Biochemist: A methionine sits among acidic residues on a helix of our target, a bacterial HicB-like antitoxin domain-containing protein. What does a nanobody need at this site?

The target sequence is MRYAIVIEKGESNYGAYVPDLPGCVAVGETLTEVRRLIEEAIEMHLEDMQENQQTIPVPVSTCEYVETRCTKSTSISFSG

The starting nanobody is EVQLVESGGRLVRTGGSLRLSCAASGFTSSLRLMGWFRQAPGKEREVVAAIRTDSDSSWHADFVKGRFTISRDNAKNTVYLQMNSLKPEDTAVYYCAANPSVLFTAGERHNYWGQGTQVTVSS

Co-folded model of the target and the binder:
Amino acid sequence: MRYAIVIEKGESNYGAYVPDLPGCVAVGETLTEVRRLIEEAIEMHLEDMQENQQTIPVPVSTCEYVETRCTKSTSISFSG
Amino acid sequence: EVQLVESGGRLVRTGGSLRLSCAASGFTSSLRLMGWFRQAPGKEREVVAAIRTDSDSSWHADFVKGRFTISRDNAKNTVYLQMNSLKPEDTAVYYCAANPSVLFTAGERHNYWGQGTQVTVSS
């Protein structure tokens, strides 16, 4: 089961959240750190829901890139 | 043990402003993240904003960006939520939360929680 995440680059940090899990957030100083932290937050969140016998939300969100015609860049596309 | 005490919630009109405060006491040196959740009746609790206690790194949910600002006073172990341009949709109980890690979950066992402060925005 996979949950979509959103990573936001700030001035000096990265924030990550999970559209289908509104209680999950991580704040990291590097992209690598925030990816690890949000993965940990998801696991802890789902574990807590199972322990409380709550229904696990089905992932319904997808994140995609959309090409734009704008020539002023306010975001940077990264290749893995 | 850590205690969190919120204050500042009240009734305001649409377009108004409020500042919420959360004072942390007890073993606060272990805390790495502080922030705010909110819960409207019949909805699940959601993260509003978060700030690291070891830096100025902060995050705000999209539904409050440009309107709410989280900040902290490191000397007093206090975090604030400045809420501007309030809308009826912002009506909720606001909870302060803190975590020894730099992440939040909505689970009661993984965060320290305050008792909550009611914010009501009238039209």

Structural biologist: Every structure and binding outcome here comes from computation, with no experimental measurement behind it. Numbering runs sequentially along each chain, without an antibody scheme.

Biochemist: What about phenylalanine in place of the binder's Ser57, with proline in place of Ala106?

Structural biologist: Ser57 in CDR2 rests on target Asn13, and Ala106 in CDR3 grazes target Gly23 and His45. Predicted affinity is lower. No reliable pose emerges to show which substitution is responsible.

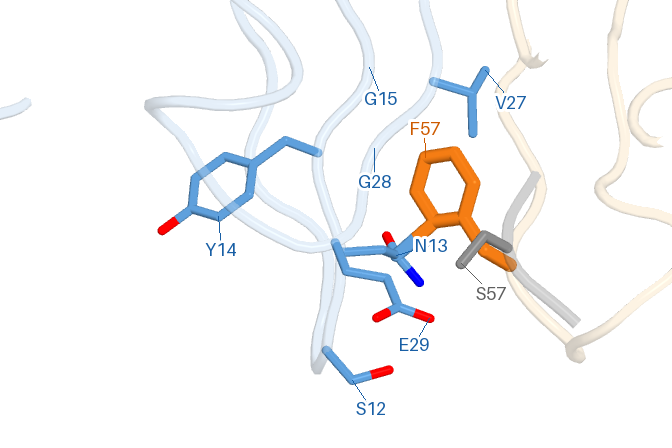
Phenylalanine (orange) in place of Ser57 (gray), with target residues including Asn13 and Glu29 in blue. In every panel, a dashed line is a polar contact in that particular model; the description keeps to bonds found in a majority of the models.

Biochemist: And serine in place of both Arg52 and Thr105?

Structural biologist: Arg52 in CDR2 hydrogen-bonds to the target's Val27 backbone and salt-bridges its Glu33; Thr105 in CDR3 lies against target Met44 and His45. The calculation strongly disfavors the pair. The pose is uncertain, but losing a positive charge beside acidic residues plausibly contributes.

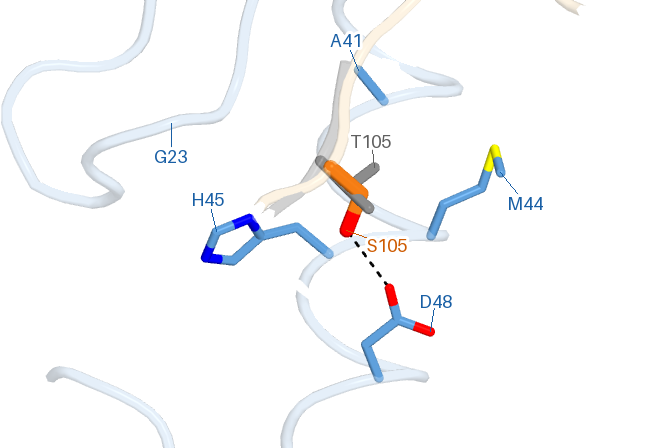
Serine in place of Thr105, near target Met44 and His45.

Biochemist: Leucine in place of both Thr105 and Arg109?

Structural biologist: Thr105 meets that same helix, where Arg109 of CDR3 pairs with target Glu51. This underperforms in silico. Leu105 touches target Ala41 and Met44, while Leu109 only brushes Asp48, so the missing salt bridge may be the cost.

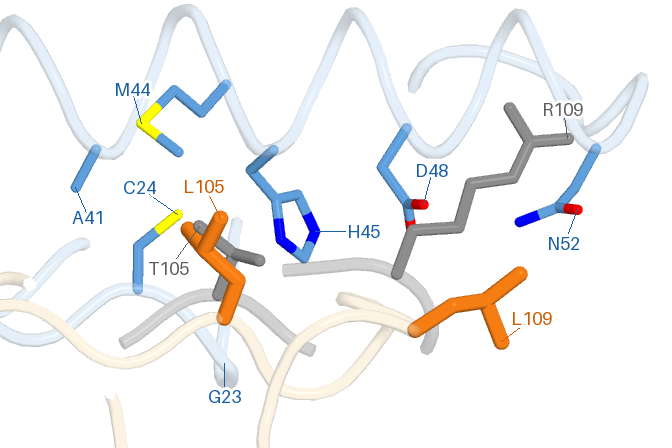
Leucines in place of Thr105 and Arg109, near target Met44 and Asp48.

Biochemist: Serine in place of Thr105, with arginine in place of Ala106?

Structural biologist: Both original residues border target His45. The result is a poorer predicted binder, with no dependable pose to explain why.

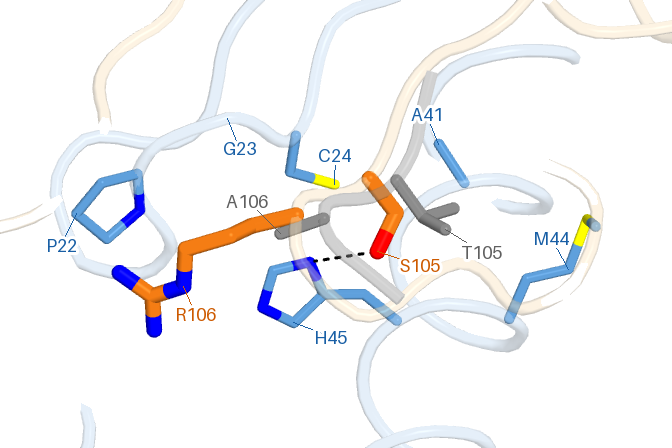
Serine in place of Thr105 and arginine in place of Ala106, near target Gly23 and His45.

Biochemist: How about methionine in place of Ala50 and isoleucine in place of Ser58, in CDR2?

Structural biologist: Ala50 skims target Val25 and Val27, and the Ser58 backbone hydrogen-bonds to target Asn13. Predicted affinity is much lower. Crowding against the target strand is conceivable, though the geometry is unresolved.

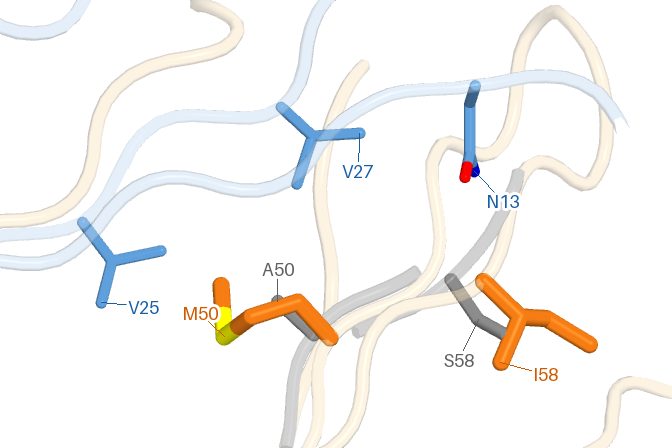
Methionine in place of Ala50 and isoleucine in place of Ser58, near target Asn13, Val25 and Val27.

Biochemist: Alanine in place of Leu103?

Structural biologist: This CDR3 leucine sits between the target's strand, at Ala26, and its helix, at Glu40, Ala41 and Met44. Predicted affinity is about the same. Alanine retains only Ala26, suggesting that leucine's helix contacts add little. Leucine stays.

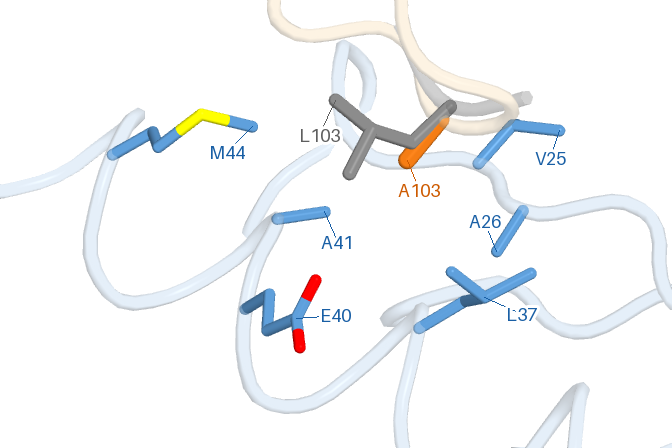
Alanine in place of Leu103, near target Ala26 and Met44.

Biochemist: Threonine in place of Trp59?

Structural biologist: Trp59 in CDR2 covers target Gly15, Tyr17 and Val25 and hydrogen-bonds to Glu8. The substitution is expected to hurt badly. No trustworthy pose results; threonine is probably too small to cover that patch of sheet.

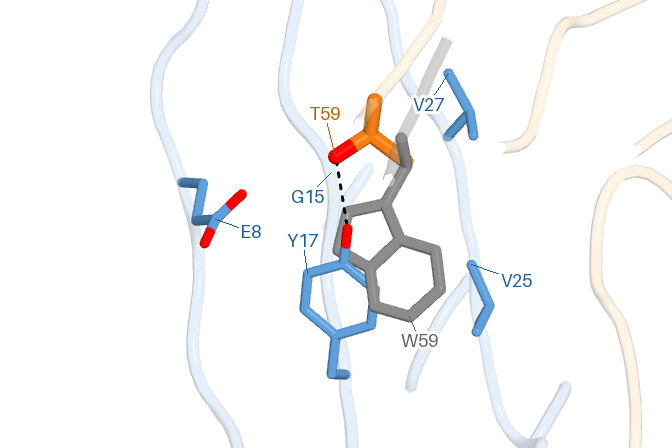
Threonine in place of Trp59, near target Glu8, Tyr17 and Val25.

Biochemist: Threonine in place of Val102?

Structural biologist: Val102 in CDR3 pairs backbone to backbone with target Val27 and touches Leu37. The calculation is essentially indifferent, so valine stays. Threonine keeps the pairing and trades the Leu37 contact for a hydrogen bond to the Val27 backbone, perhaps an even exchange.

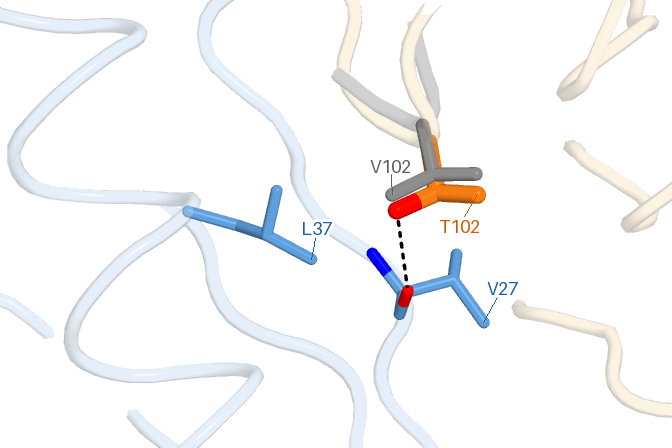
Threonine in place of Val102, near target Val27 and Leu37.

Biochemist: Tyrosine in place of Ala106?

Structural biologist: Alanine only just reaches target Gly23 and His45. Tyrosine is disfavored by the calculation. Its placement is uncertain, but the ring may be too bulky there.

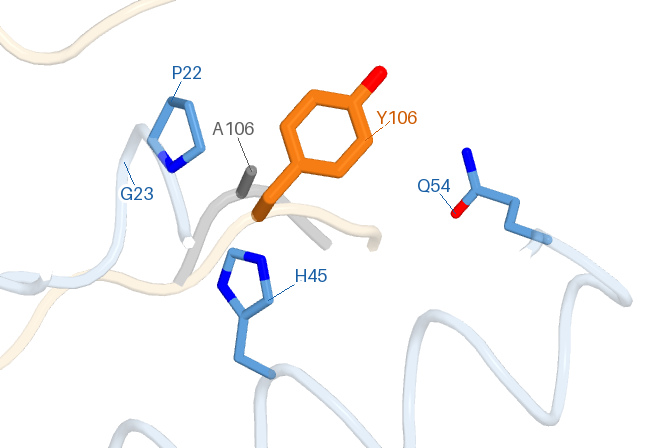
Tyrosine in place of Ala106, near target Gly23 and His45.

Biochemist: Phenylalanine in place of Leu103, with proline in place of Ala106?

Structural biologist: Leu103 spans the target's strand and helix, while Ala106 hardly engages. Predicted affinity is higher, making this the best design so far. Phe103 keeps leucine's partners, and Pro106 nestles against target Pro22, Gly23, Cys24 and His45. Fuller packing or a stiffer loop could explain it, but neither substitution is tested alone.

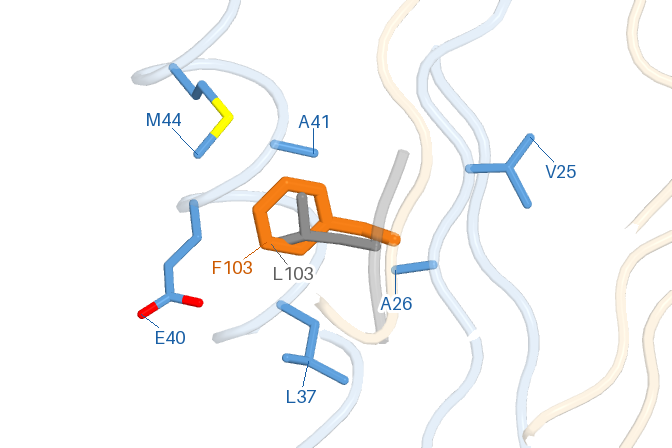
Phenylalanine in place of Leu103, near target Ala26, Ala41 and Met44.

Biochemist: Carrying both forward, what about aspartate in place of Glu108?

Structural biologist: Glu108 in CDR3 has no lasting target contact. Predicted affinity hardly moves, probably because aspartate has none either. Glutamate stays.

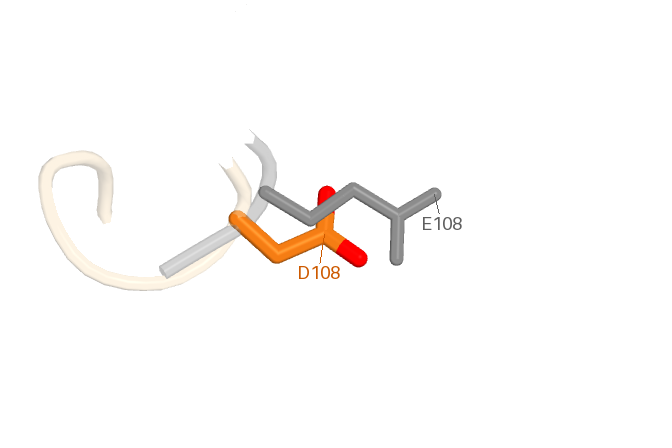
Aspartate in place of Glu108, with no target residue close enough to draw.

Biochemist: Tyrosine in place of Val102?

Structural biologist: Valine supplies backbone pairing with target Val27 and contact with Leu37. Tyrosine outperforms it greatly in silico and joins the best design so far. Both interactions persist, while binder Ser58 loses its bond to target Asn13. These contacts don't explain the gain, though the ring may cover Leu37 more fully.

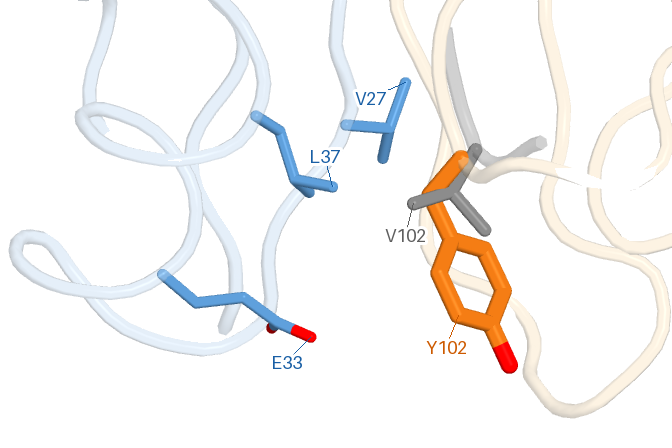
Tyrosine in place of Val102, near target Val27, Glu33 and Leu37.

Biochemist: From there, valine in place of Leu33 and proline in place of Phe104?

Structural biologist: Leu33 in CDR1 leans on target Val27, and Phe104 in CDR3 pairs its backbone with target Val25. This is a far poorer predicted binder. The pose shifts, Val33 merely grazes Val25, and Pro104 disengages. Proline lacks a backbone NH, which may contribute.

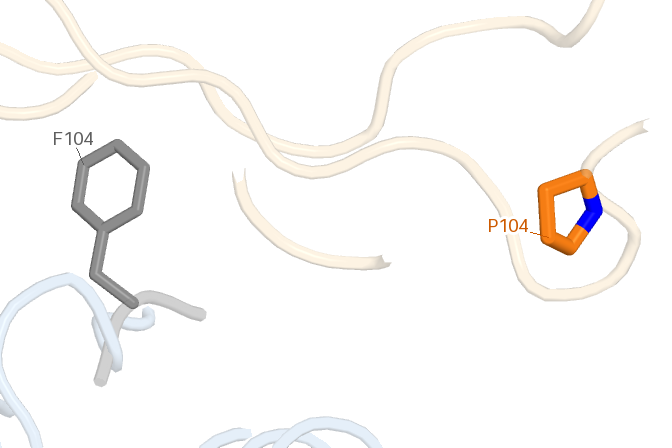
Proline in place of Phe104, with the old binder overlaid on the new pose and no target residue close enough to draw.

Biochemist: Threonine in place of Arg52, with leucine in place of Ser57?

Structural biologist: Arg52 now salt-bridges target Glu29 and Glu33, and Ser57 hydrogen-bonds to Glu29. The step is expected to hurt. Thr52 touches target Val27 and Leu57 touches Asn13 and Glu29, but packing apparently cannot replace the polar bonds.

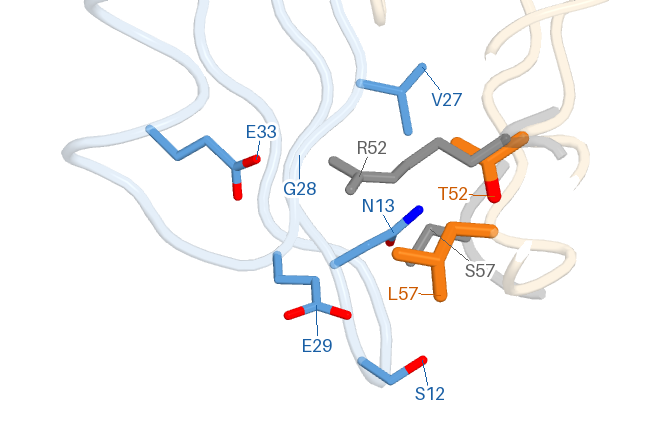
Threonine in place of Arg52 and leucine in place of Ser57, near target Asn13, Glu29 and Glu33.

Biochemist: Valine in place of Leu33, now with aspartate in place of Phe104?

Structural biologist: The originals hold target Val27 and Val25, respectively. Predicted affinity is far lower. The pose shifts and Asp104 disengages, as proline does. Aspartate has a backbone NH, so its charge, or the Val33 common to both steps, may be responsible.

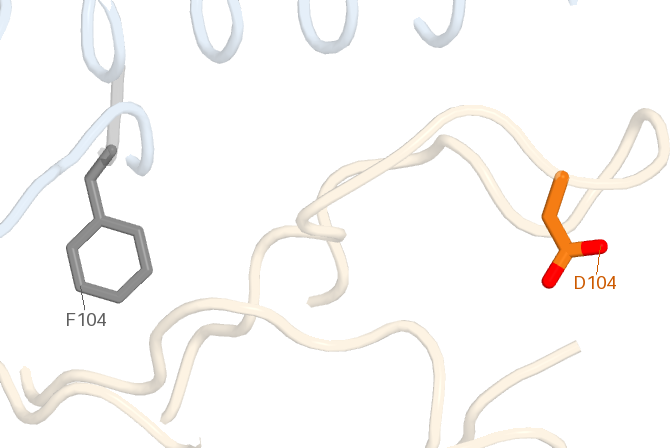
Aspartate in place of Phe104, with the old binder overlaid on the new pose and no target residue close enough to draw.

Biochemist: Valine in place of Phe104, alone?

Structural biologist: Phe104 engages target Val25 through its backbone. The designs perform similarly in silico, and phenylalanine stays. Valine preserves that bond, suggesting the ring is dispensable.

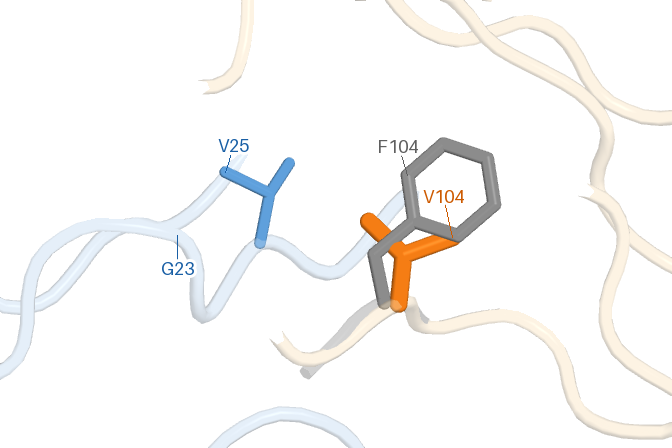
Valine in place of Phe104, near target Gly23 and Val25.

Biochemist: Asparagine in place of Tyr102, with phenylalanine in place of Pro106?

Structural biologist: Tyr102 meets target Val27 and Leu37; Pro106 fits against the target's Pro22 to Cys24 loop and His45. The calculation disfavors this pair. Asn102 keeps tyrosine's partners, while Phe106 holds only His45. Either the smaller side chain at 102 or the lost loop contact could matter.

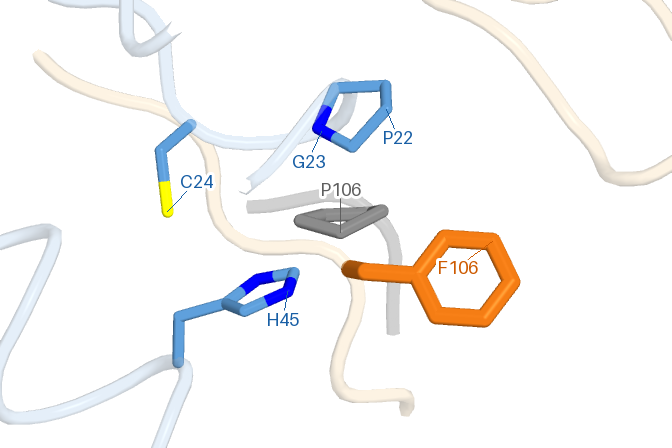
Phenylalanine in place of Pro106, near target Gly23, Cys24 and His45.

Biochemist: Tyrosine in place of Arg52, with isoleucine in place of Phe104?

Structural biologist: Arg52 engages target Val27, Glu29 and Glu33, and Phe104 pairs with Val25. This underperforms severely in silico. Ile104 keeps the pairing, and Tyr52 still bonds to Val27, but the salt bridges vanish. Since valine is tolerated at 104, losing arginine seems the likelier cause.

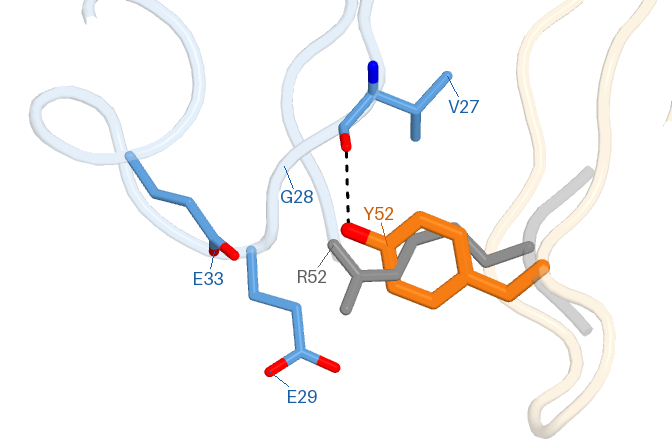
Tyrosine in place of Arg52, near target Val27, Glu29 and Glu33.

Biochemist: Tyrosine in place of Ser55?

Structural biologist: This CDR2 serine hydrogen-bonds to target Glu29. Predicted affinity is lower. Tyrosine lies against Glu29 without that bond, probably a poor trade beside a carboxylate.

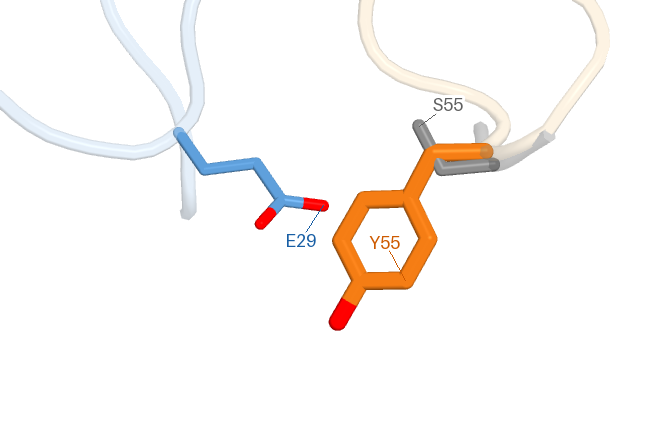
Tyrosine in place of Ser55, near target Glu29.

Biochemist: Which design is best overall?

Structural biologist: The one carrying Tyr102, Phe103 and Pro106. It is a far better predicted binder than the start, with a confidently modelled interface.

Its sequence is EVQLVESGGRLVRTGGSLRLSCAASGFTSSLRLMGWFRQAPGKEREVVAAIRTDSDSSWHADFVKGRFTISRDNAKNTVYLQMNSLKPEDTAVYYCAANPSYFFTPGERHNYWGQGTQVTVSS

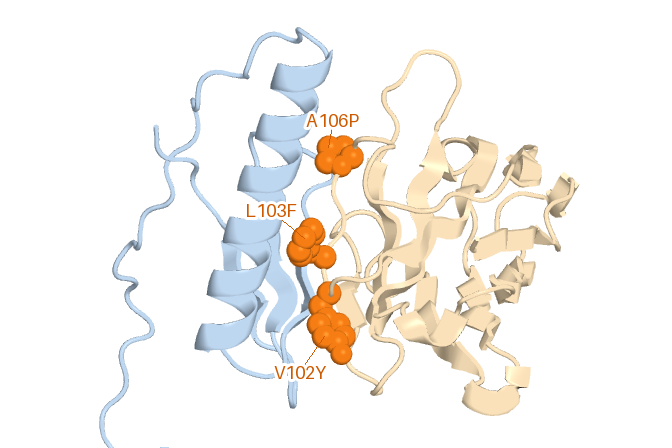
The whole final complex, with the target pale blue, the binder pale orange and the side chains that differ from the start as orange spheres.

Biochemist: So what does this target want?

Structural biologist: The predictions favor a CDR3 whose backbone at 102 and 104 pairs with the target strand at Val27 and Val25. They prefer tyrosine at 102, and phenylalanine at 103 together with proline at 106, reaching the Met44 helix and neighboring loop of the target. Position 104 accepts phenylalanine or valine.

In CDR2, they favor a broad tryptophan at 59 over the sheet and a small hydrogen-bonding serine at 55. Paired substitutions suggest, less directly, keeping binder Arg52, Ser57 and Arg109 for the acidic patches, along with Leu33 and Thr105.

The changes expected to hurt are shrinking Trp59, putting bulky side chains at 106, giving up polar bonds to the target's glutamates, and combining valine at 33 with proline or aspartate at 104.